Target, a nucleoplasmin-like domain-containing protein from Stentor coeruleus: MFWGQAIEQGTTVNLSAFSNKGDIVHLSHINLQDTSSEGKTTVFITSEGKKFPLASLSKTMSQADFDLYLQTQSNVVFSVQGKGKAYLLGYFPPNHK

Starting design, an 80-residue minibinder: DSEELEAEIDELVDQLWEAADGDPRALRSYVRHLRRYGELKGLAEEVDSYVQELDNLIDGPLDESAFKRVMRRMLRVLMQ

Predicted starting complex, target first:
């Protein structure tokens, strides 16, 4: 099952909202939508109460790839600083066994 | 169940198109990640022709209708 979220300044996405869809989500890609002509848009991940910059995006560096497996019940939160809008793409890993 | 799956596919296709915002680099990245998902499901051969069609569409004059049509076909394989 695929997972996608748009985020911008003033919004957050808590992975616990998707725990009914799976225990683990794979974050695969983040891109900046061309809604900001200038400046940096930084996507942050907050895990275990600590906030880290995950991607710093701009018109010239508008995409980042990720291979992150994140537990949906671990209070992982995504947020944005800056004027741009970011899109997060991932999936819930398929059950193959 | 089939109608719900088609609605989810249509929503995802529209979401990806809007999120790319005319940037072929974003579309190319989405196709690459969807292909990797297909590899995880053991469907790499089943989607390979759609990946090639999508790459050709992205490399040429980008047509929204054609891109969405091929993407829906690929997603029907991946999401069943």
């Amino acid at each position: 099952m695929f997972w996608g979220q748009a985020i911008e300044q003033g919004t957050t996405v808590n992975l616990s909202a998707f725990s009914n869809k799976g225990d683990i989500v794979h974050l695969s890609h983040i891109n900046l939508q061309d809604t900001s002509s200038e400046g940096k848009t930084t996507v942050f991940i907050t895990s275990e109460g600590k906030k880290f910059p995950l991607a710093s995006l701009s018109k010239t560096m508008s995409q980042a790839d990720f291979d992150l497996y994140l537990q949906t019940q671990s209070n992982v939160v995504f947020s944005v600083q800056g004027k741009g809008k970011a899109y997060l793409l991932g999936y819930f890993p398929p059950n193959h066994k | 169940d089939s109608e719900e799956l088609e609605a989810e596919i249509d929503e995802l296709v529209d979401q990806l198109w809007e999120a790319a915002d005319g940037d072929p680099r974003a579309l190319r990245s989405y196709v690459r990640h969807l292909r990797r998902y297909g590899e995880l499901k053991g469907l790499a051969e089943e989607v390979d022709s759609y990946v090639q069609e999508l790459d050709n569409l992205i490399d040429g004059p980008l047509d929204e209708s054609a891109f969405k049509r091929v993407m829906r076909r690929m997603l029907r394989v991946l999401m069943q």

The site is mostly β-strand. It includes the target's hydrophobic and aromatic F2, Y87, L89 and Y91, beside its polar H29, N31, Q33, Q63 and D65. The binder meets it with helices 1 and 2 and the end of helix 4. All structures and binding effects here are model predictions, not experimental findings.

Each trial is compared with the reference, the best design so far, beginning with the starting design.

## Trial 1: L12F and E18S

In binder helix 1, L12 packs against target F2, while E18 only grazes target Q33. With L12F and E18S included, the binder is predicted to outbind the reference. F12 reaches both F2 and L89 on the target, and S18 has no steady contact. The larger ring plausibly covers more hydrophobic surface, though the pairing leaves the credit uncertain. Both edits carry forward.

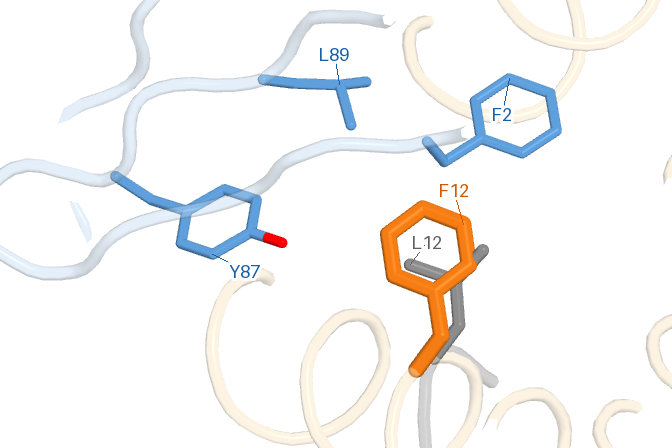
L12F near target F2, Y87 and L89, with the old side chain gray, the new one orange and target residues blue. Each close-up shows one of several predicted models, with close polar atoms joined by dashes; the description keeps to bonds found in a majority of the models.

## Trial 2: L34I

L34I changes a helix 2 residue that rests on target F2. What follows is a predicted enhancement of binding. I34 still touches F2, and binder L40 now reaches target P94. The β-branched side chain may fit the ring better or settle the helix differently. I34 joins the reference.

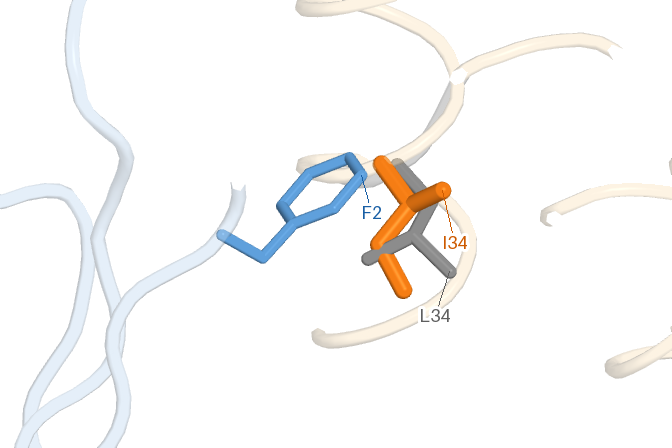
L34I beside target F2.

## Trial 3: Q15L

Q15L replaces a helix 1 glutamine that lies against target G4 and Y87 and hydrogen-bonds to Y87. Think of it as a large downgrade to predicted binding. L15 keeps only G4. Binder L16 shifts from target Y87 to L89, and binder S29 and Y30 lose packing on target H29 and N31, respectively. This wider loosening may matter more than the missing hydrogen bond. The edit is dropped.

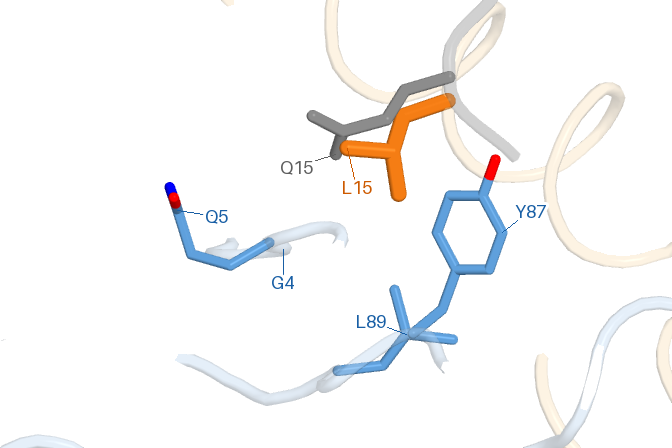
Q15L with target G4, Q5, Y87 and L89.

## Trial 4: Q15N and L78I

Binder Q15 starts with the same contacts, and L78, in helix 4, packs against target F2. With Q15N and L78I, the binder is expected to underperform the reference. The shorter N15 hardly reaches target Y87, and I78 only brushes F2. Either loss could be responsible, and neither edit is kept.

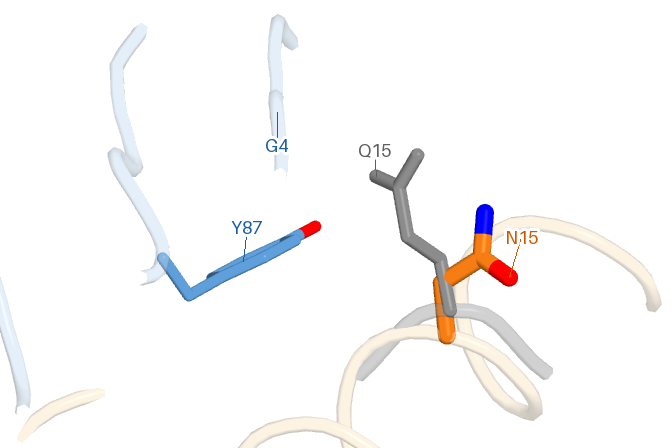
Q15N with target G4 and Y87.

## Trial 5: Y30H

Y30H alters a helix 2 tyrosine that touches target H29, N31, Y87 and L89 and hydrogen-bonds to N31. The model shows no net effect on binding. H30 keeps the hydrogen bond and the packing on Y87 and L89, so a smaller polar ring apparently covers the essentials. The reference retains Y30.

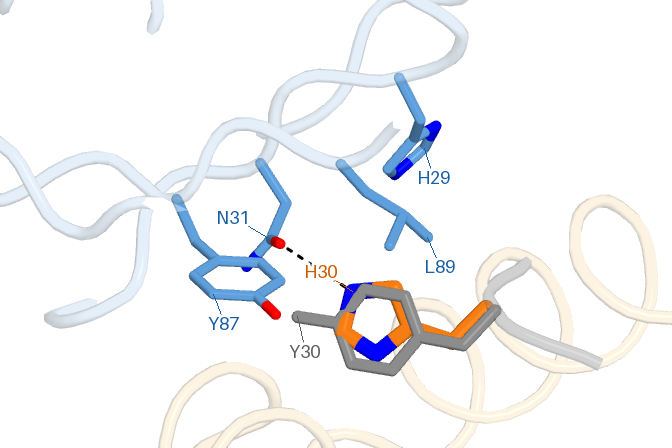
Y30H among target H29, N31, Y87 and L89.

## Trial 6: L16H and I34D

Binder L16, in helix 1, leans on target Y87, and binder I34 on target F2. Together, L16H and I34D amount to a severe downgrade in computed binding. The model cannot place this variant reliably, so its contacts are unknown. Burying aspartate's charge against phenylalanine is probably costly, but the polar histidine may share the blame. Both are discarded.

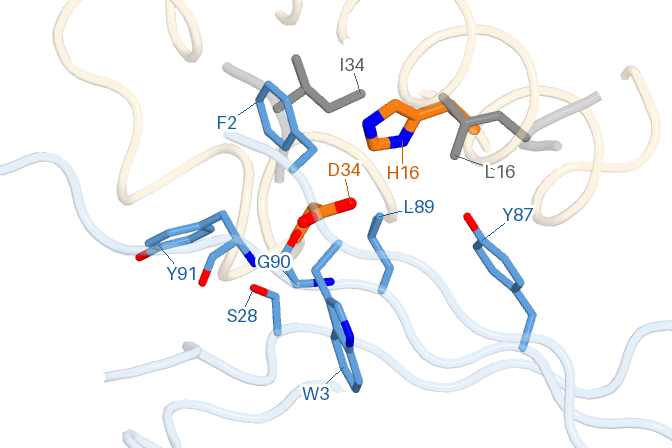
L16H and I34D laid onto the earlier design's pose, with target F2, W3, S28, Y87, L89, G90 and Y91.

## Trial 7: S29A

In helix 2, binder S29 touches target H29 and hydrogen-bonds to target Q63. With S29A, predicted binding tracks the reference closely. A29 keeps the H29 contact without the hydrogen bond, suggesting that the hydroxyl adds little. S29 stays.

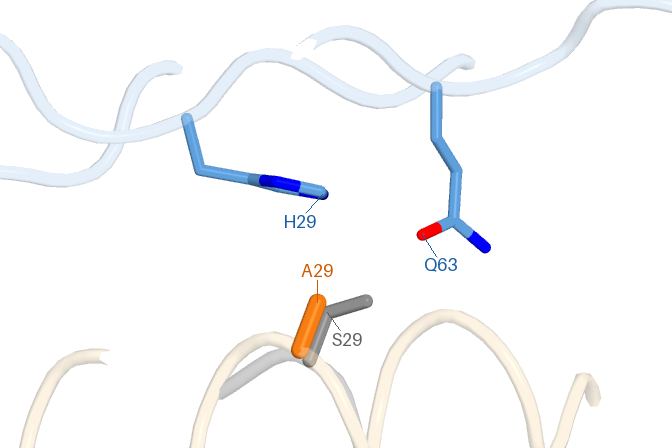
S29A next to target H29 and Q63.

## Trial 8: A19E

A19E changes a helix 1 alanine that sits against target Q33 and Y87 and bonds through its backbone to target N31. What follows is a large predicted impairment. E19 keeps the backbone bond and Y87 packing, and now hydrogen-bonds to Q33, so the contacts do not explain the drop. A bulky, charged group may be hard to accommodate here. A19 stays.

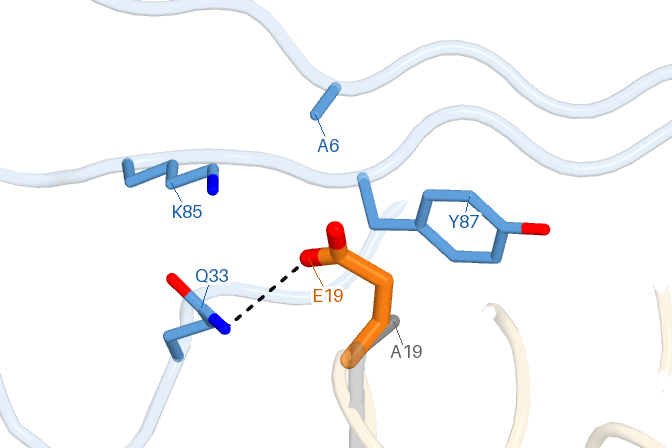
A19E with target A6, Q33, K85 and Y87.

## Trial 9: A26I

Binder A26, in helix 2, makes only glancing contact with target N31 and Q63. Think of A26I as a predicted upgrade to binding. I26 packs against both, although binder H33 loses its hydrogen bond to the backbone of target S28. The larger side chain likely fills a gap, showing that even polar residues can offer a packing surface. I26 carries forward.

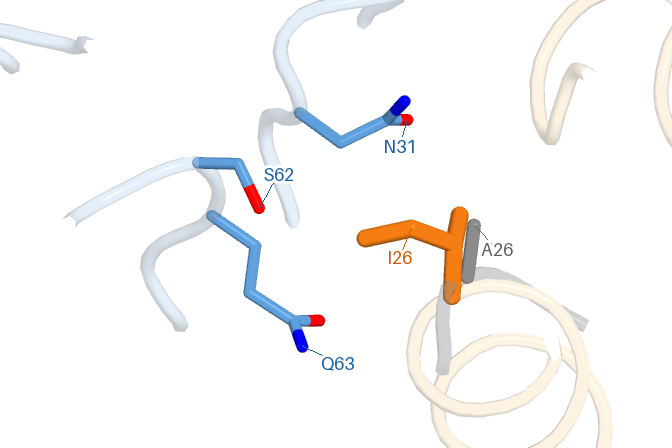
A26I with target N31, S62 and Q63.

## Trial 10: E8Q and D21Q

Binder E8, in helix 1, skims target M1 and K21, and the binder's loop residue D21 lies near the like-charged target D34. With E8Q and D21Q, the binder is expected to match the reference. Q8 still skims M1, Q21 packs against target Q33, and binder H33 regains its bond to target S28. The repulsion may be mild, or the edits may offset each other. Neither is kept.

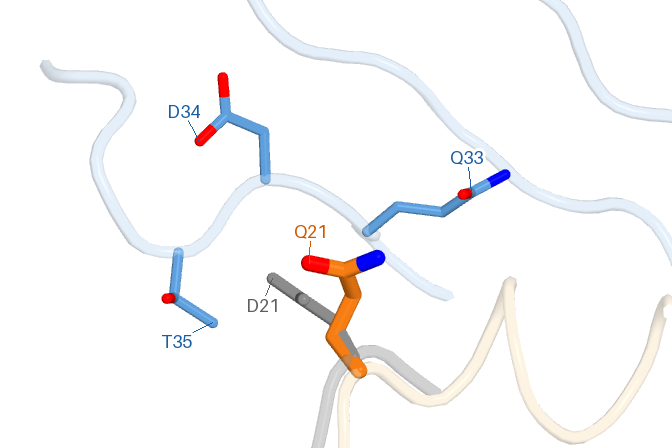
D21Q near target Q33, D34 and T35.

## Trial 11: D21G

D21G removes the binder's carboxylate near target D34, this time as a lone edit. No net effect on binding is predicted. G21 makes no lasting contact, which supports the idea that this charge pair costs little, perhaps because water screens it. D21 stays.

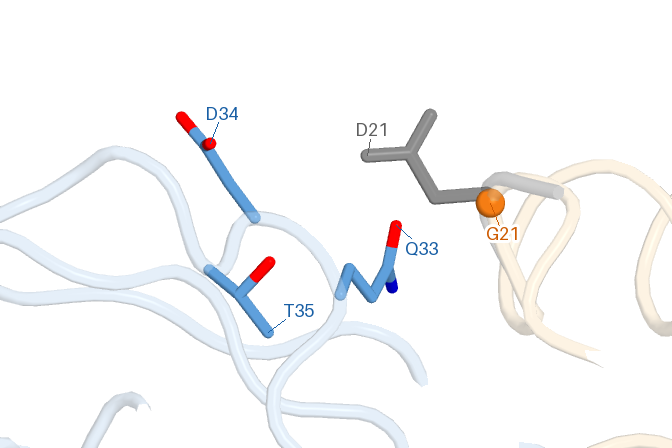
D21G near target Q33, D34 and T35.

## Trial 12: I9V and Q15L

In binder helix 1, I9 has no stable target contact, while Q15 packs against and hydrogen-bonds to target Y87. The pair I9V and Q15L is neutral for predicted binding. V9 stays off the target, and L15 now touches both target G4 and Y87, though binder L16 and Y30 lose Y87. Given trial 3, leucine's cost seems to depend on context: I26, V9 or both may cushion it. The reference is unchanged.

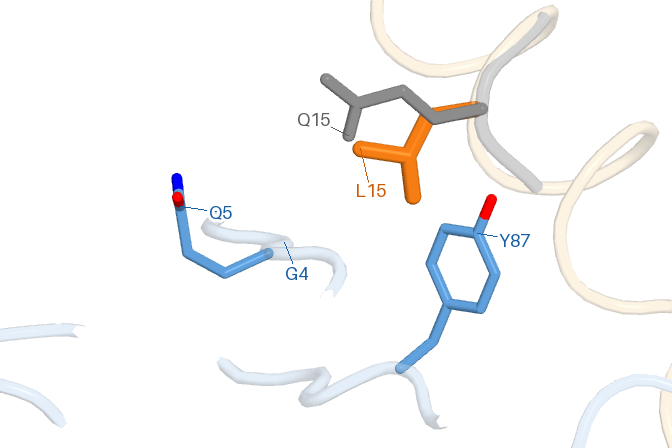
Q15L with target G4, Q5 and Y87.

## Trial 13: Y30H

Y30H returns, now with I26 present; binder Y30 still touches target H29, N31, Y87 and L89. Modelled binding stays close to the reference. H30 again keeps the N31 hydrogen bond and packs on Y87 and L89, which likely explains the tolerance. The edit is not kept.

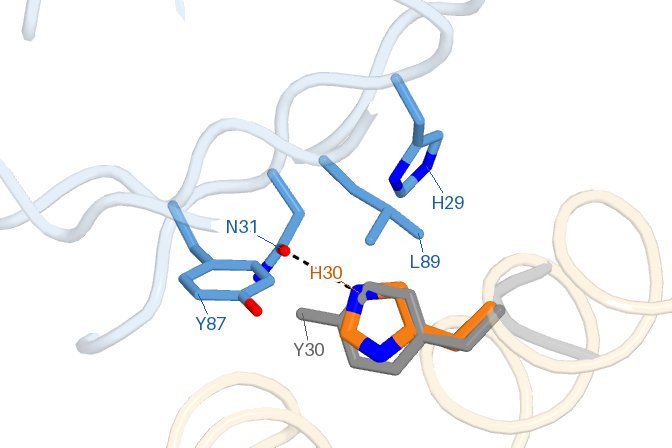
Y30H with target H29, N31, Y87 and L89.

## Trial 14: R25Q

R25Q neutralizes a helix 2 arginine that hydrogen-bonds to target S62 and Q63 in the starting design but only grazes them in the reference. Predicted binding shows no net change. Q25 just brushes Q63, so the charge appears dispensable. R25 stays.

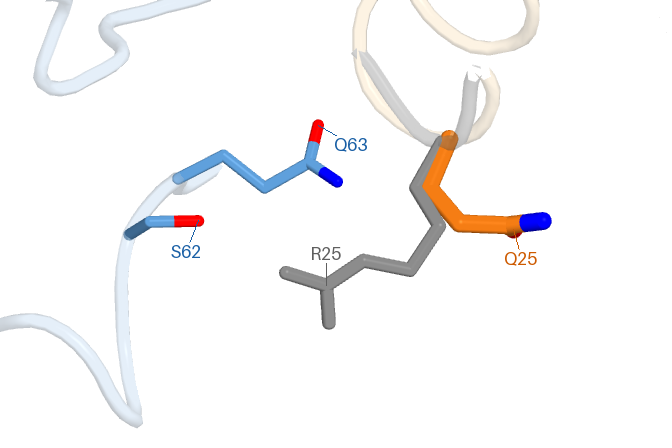
R25Q near target S62 and Q63.

## Trial 15: R25K

R25K keeps the positive charge at the same binder position, in light contact with target S62 and Q63. Think of it as a neutral edit in the model. K25 also only brushes Q63, consistent with a peripheral role. The reference stands.

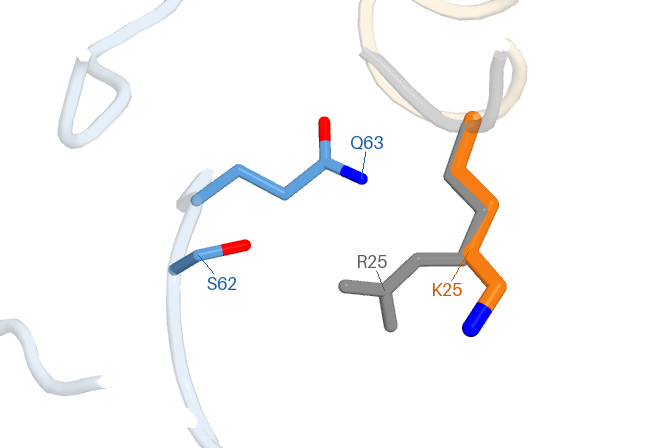
R25K near target S62 and Q63.

## Trial 16: I26V and S29A

Binder I26 packs against target N31 and Q63, and binder S29 touches target H29 and bonds to Q63. With I26V and S29A, the binder is predicted to keep pace with the reference. V26 holds N31 and A29 holds H29, but both let go of Q63. Packing on N31 may therefore be the more useful job of position 26. Neither edit is adopted.

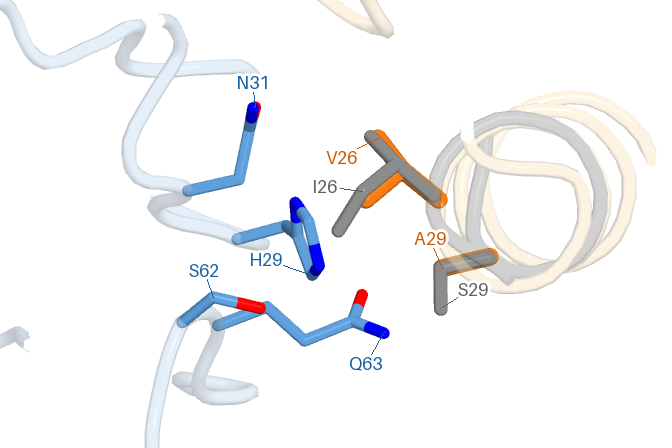
I26V and S29A with target H29, N31, S62 and Q63.

## Trial 17: F12L and I26A

F12L and I26A restore the starting residues where binder F12 covers target F2 and L89, and binder I26 covers target N31 and Q63. What follows is a large impairment of predicted binding. L12 loses L89, and A26 scarcely reaches its neighbors. Gains elsewhere, including a salt bridge from binder E8 to target K21, do not compensate. Lost packing is the likely cause, though this pair does not isolate position 12. Both edits are dropped.

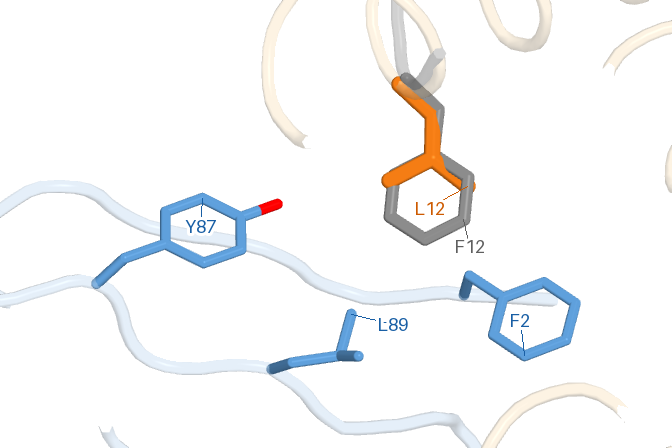
F12L with target F2, Y87 and L89.

## What the predictions favor

The best design comes from trial 9 and carries L12F, E18S, L34I and A26I. It is predicted to bind far better than the start, with a confidently modelled interface.

Final design: DSEELEAEIDEFVDQLWSAADGDPRILRSYVRHIRRYGELKGLAEEVDSYVQELDNLIDGPLDESAFKRVMRRMLRVLMQ

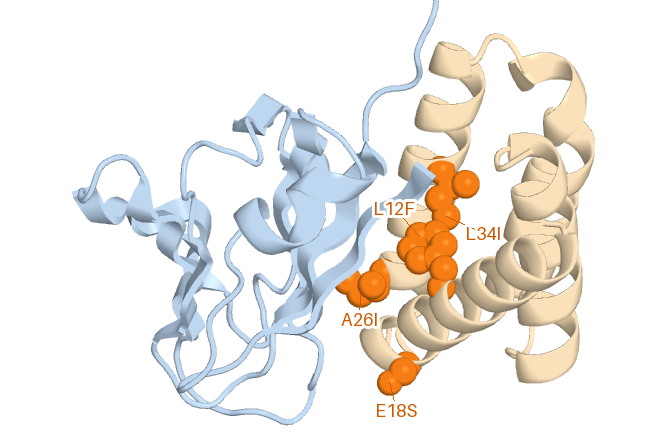
The final complex, with the target pale blue, the binder pale orange and side chains that differ from the start as orange spheres.

The predictions favor hydrophobic cover around target F2, supplied by binder F12, I34, Y37, L75, L78 and M79. Isoleucine is preferred to leucine at 34, and phenylalanine probably helps at 12 by also reaching target L89. Binder Y37, L40 and K41 extend the interface over target Y91 and P94, but were not varied.

Around target Y87 and N31, the predictions favor a small alanine at binder position 19, a branched hydrophobe at 26, and a hydrogen-bonding ring, tyrosine or histidine, at 30. Glutamine is the dependable choice at 15. Binder positions 21, 25 and 29 tolerate the substitutions tried.

The changes to avoid are glutamate at binder position 19, polar or charged replacements at 16 and 34 together, the Q15N and L78I pair, and trimming 12 and 26 back to leucine and alanine.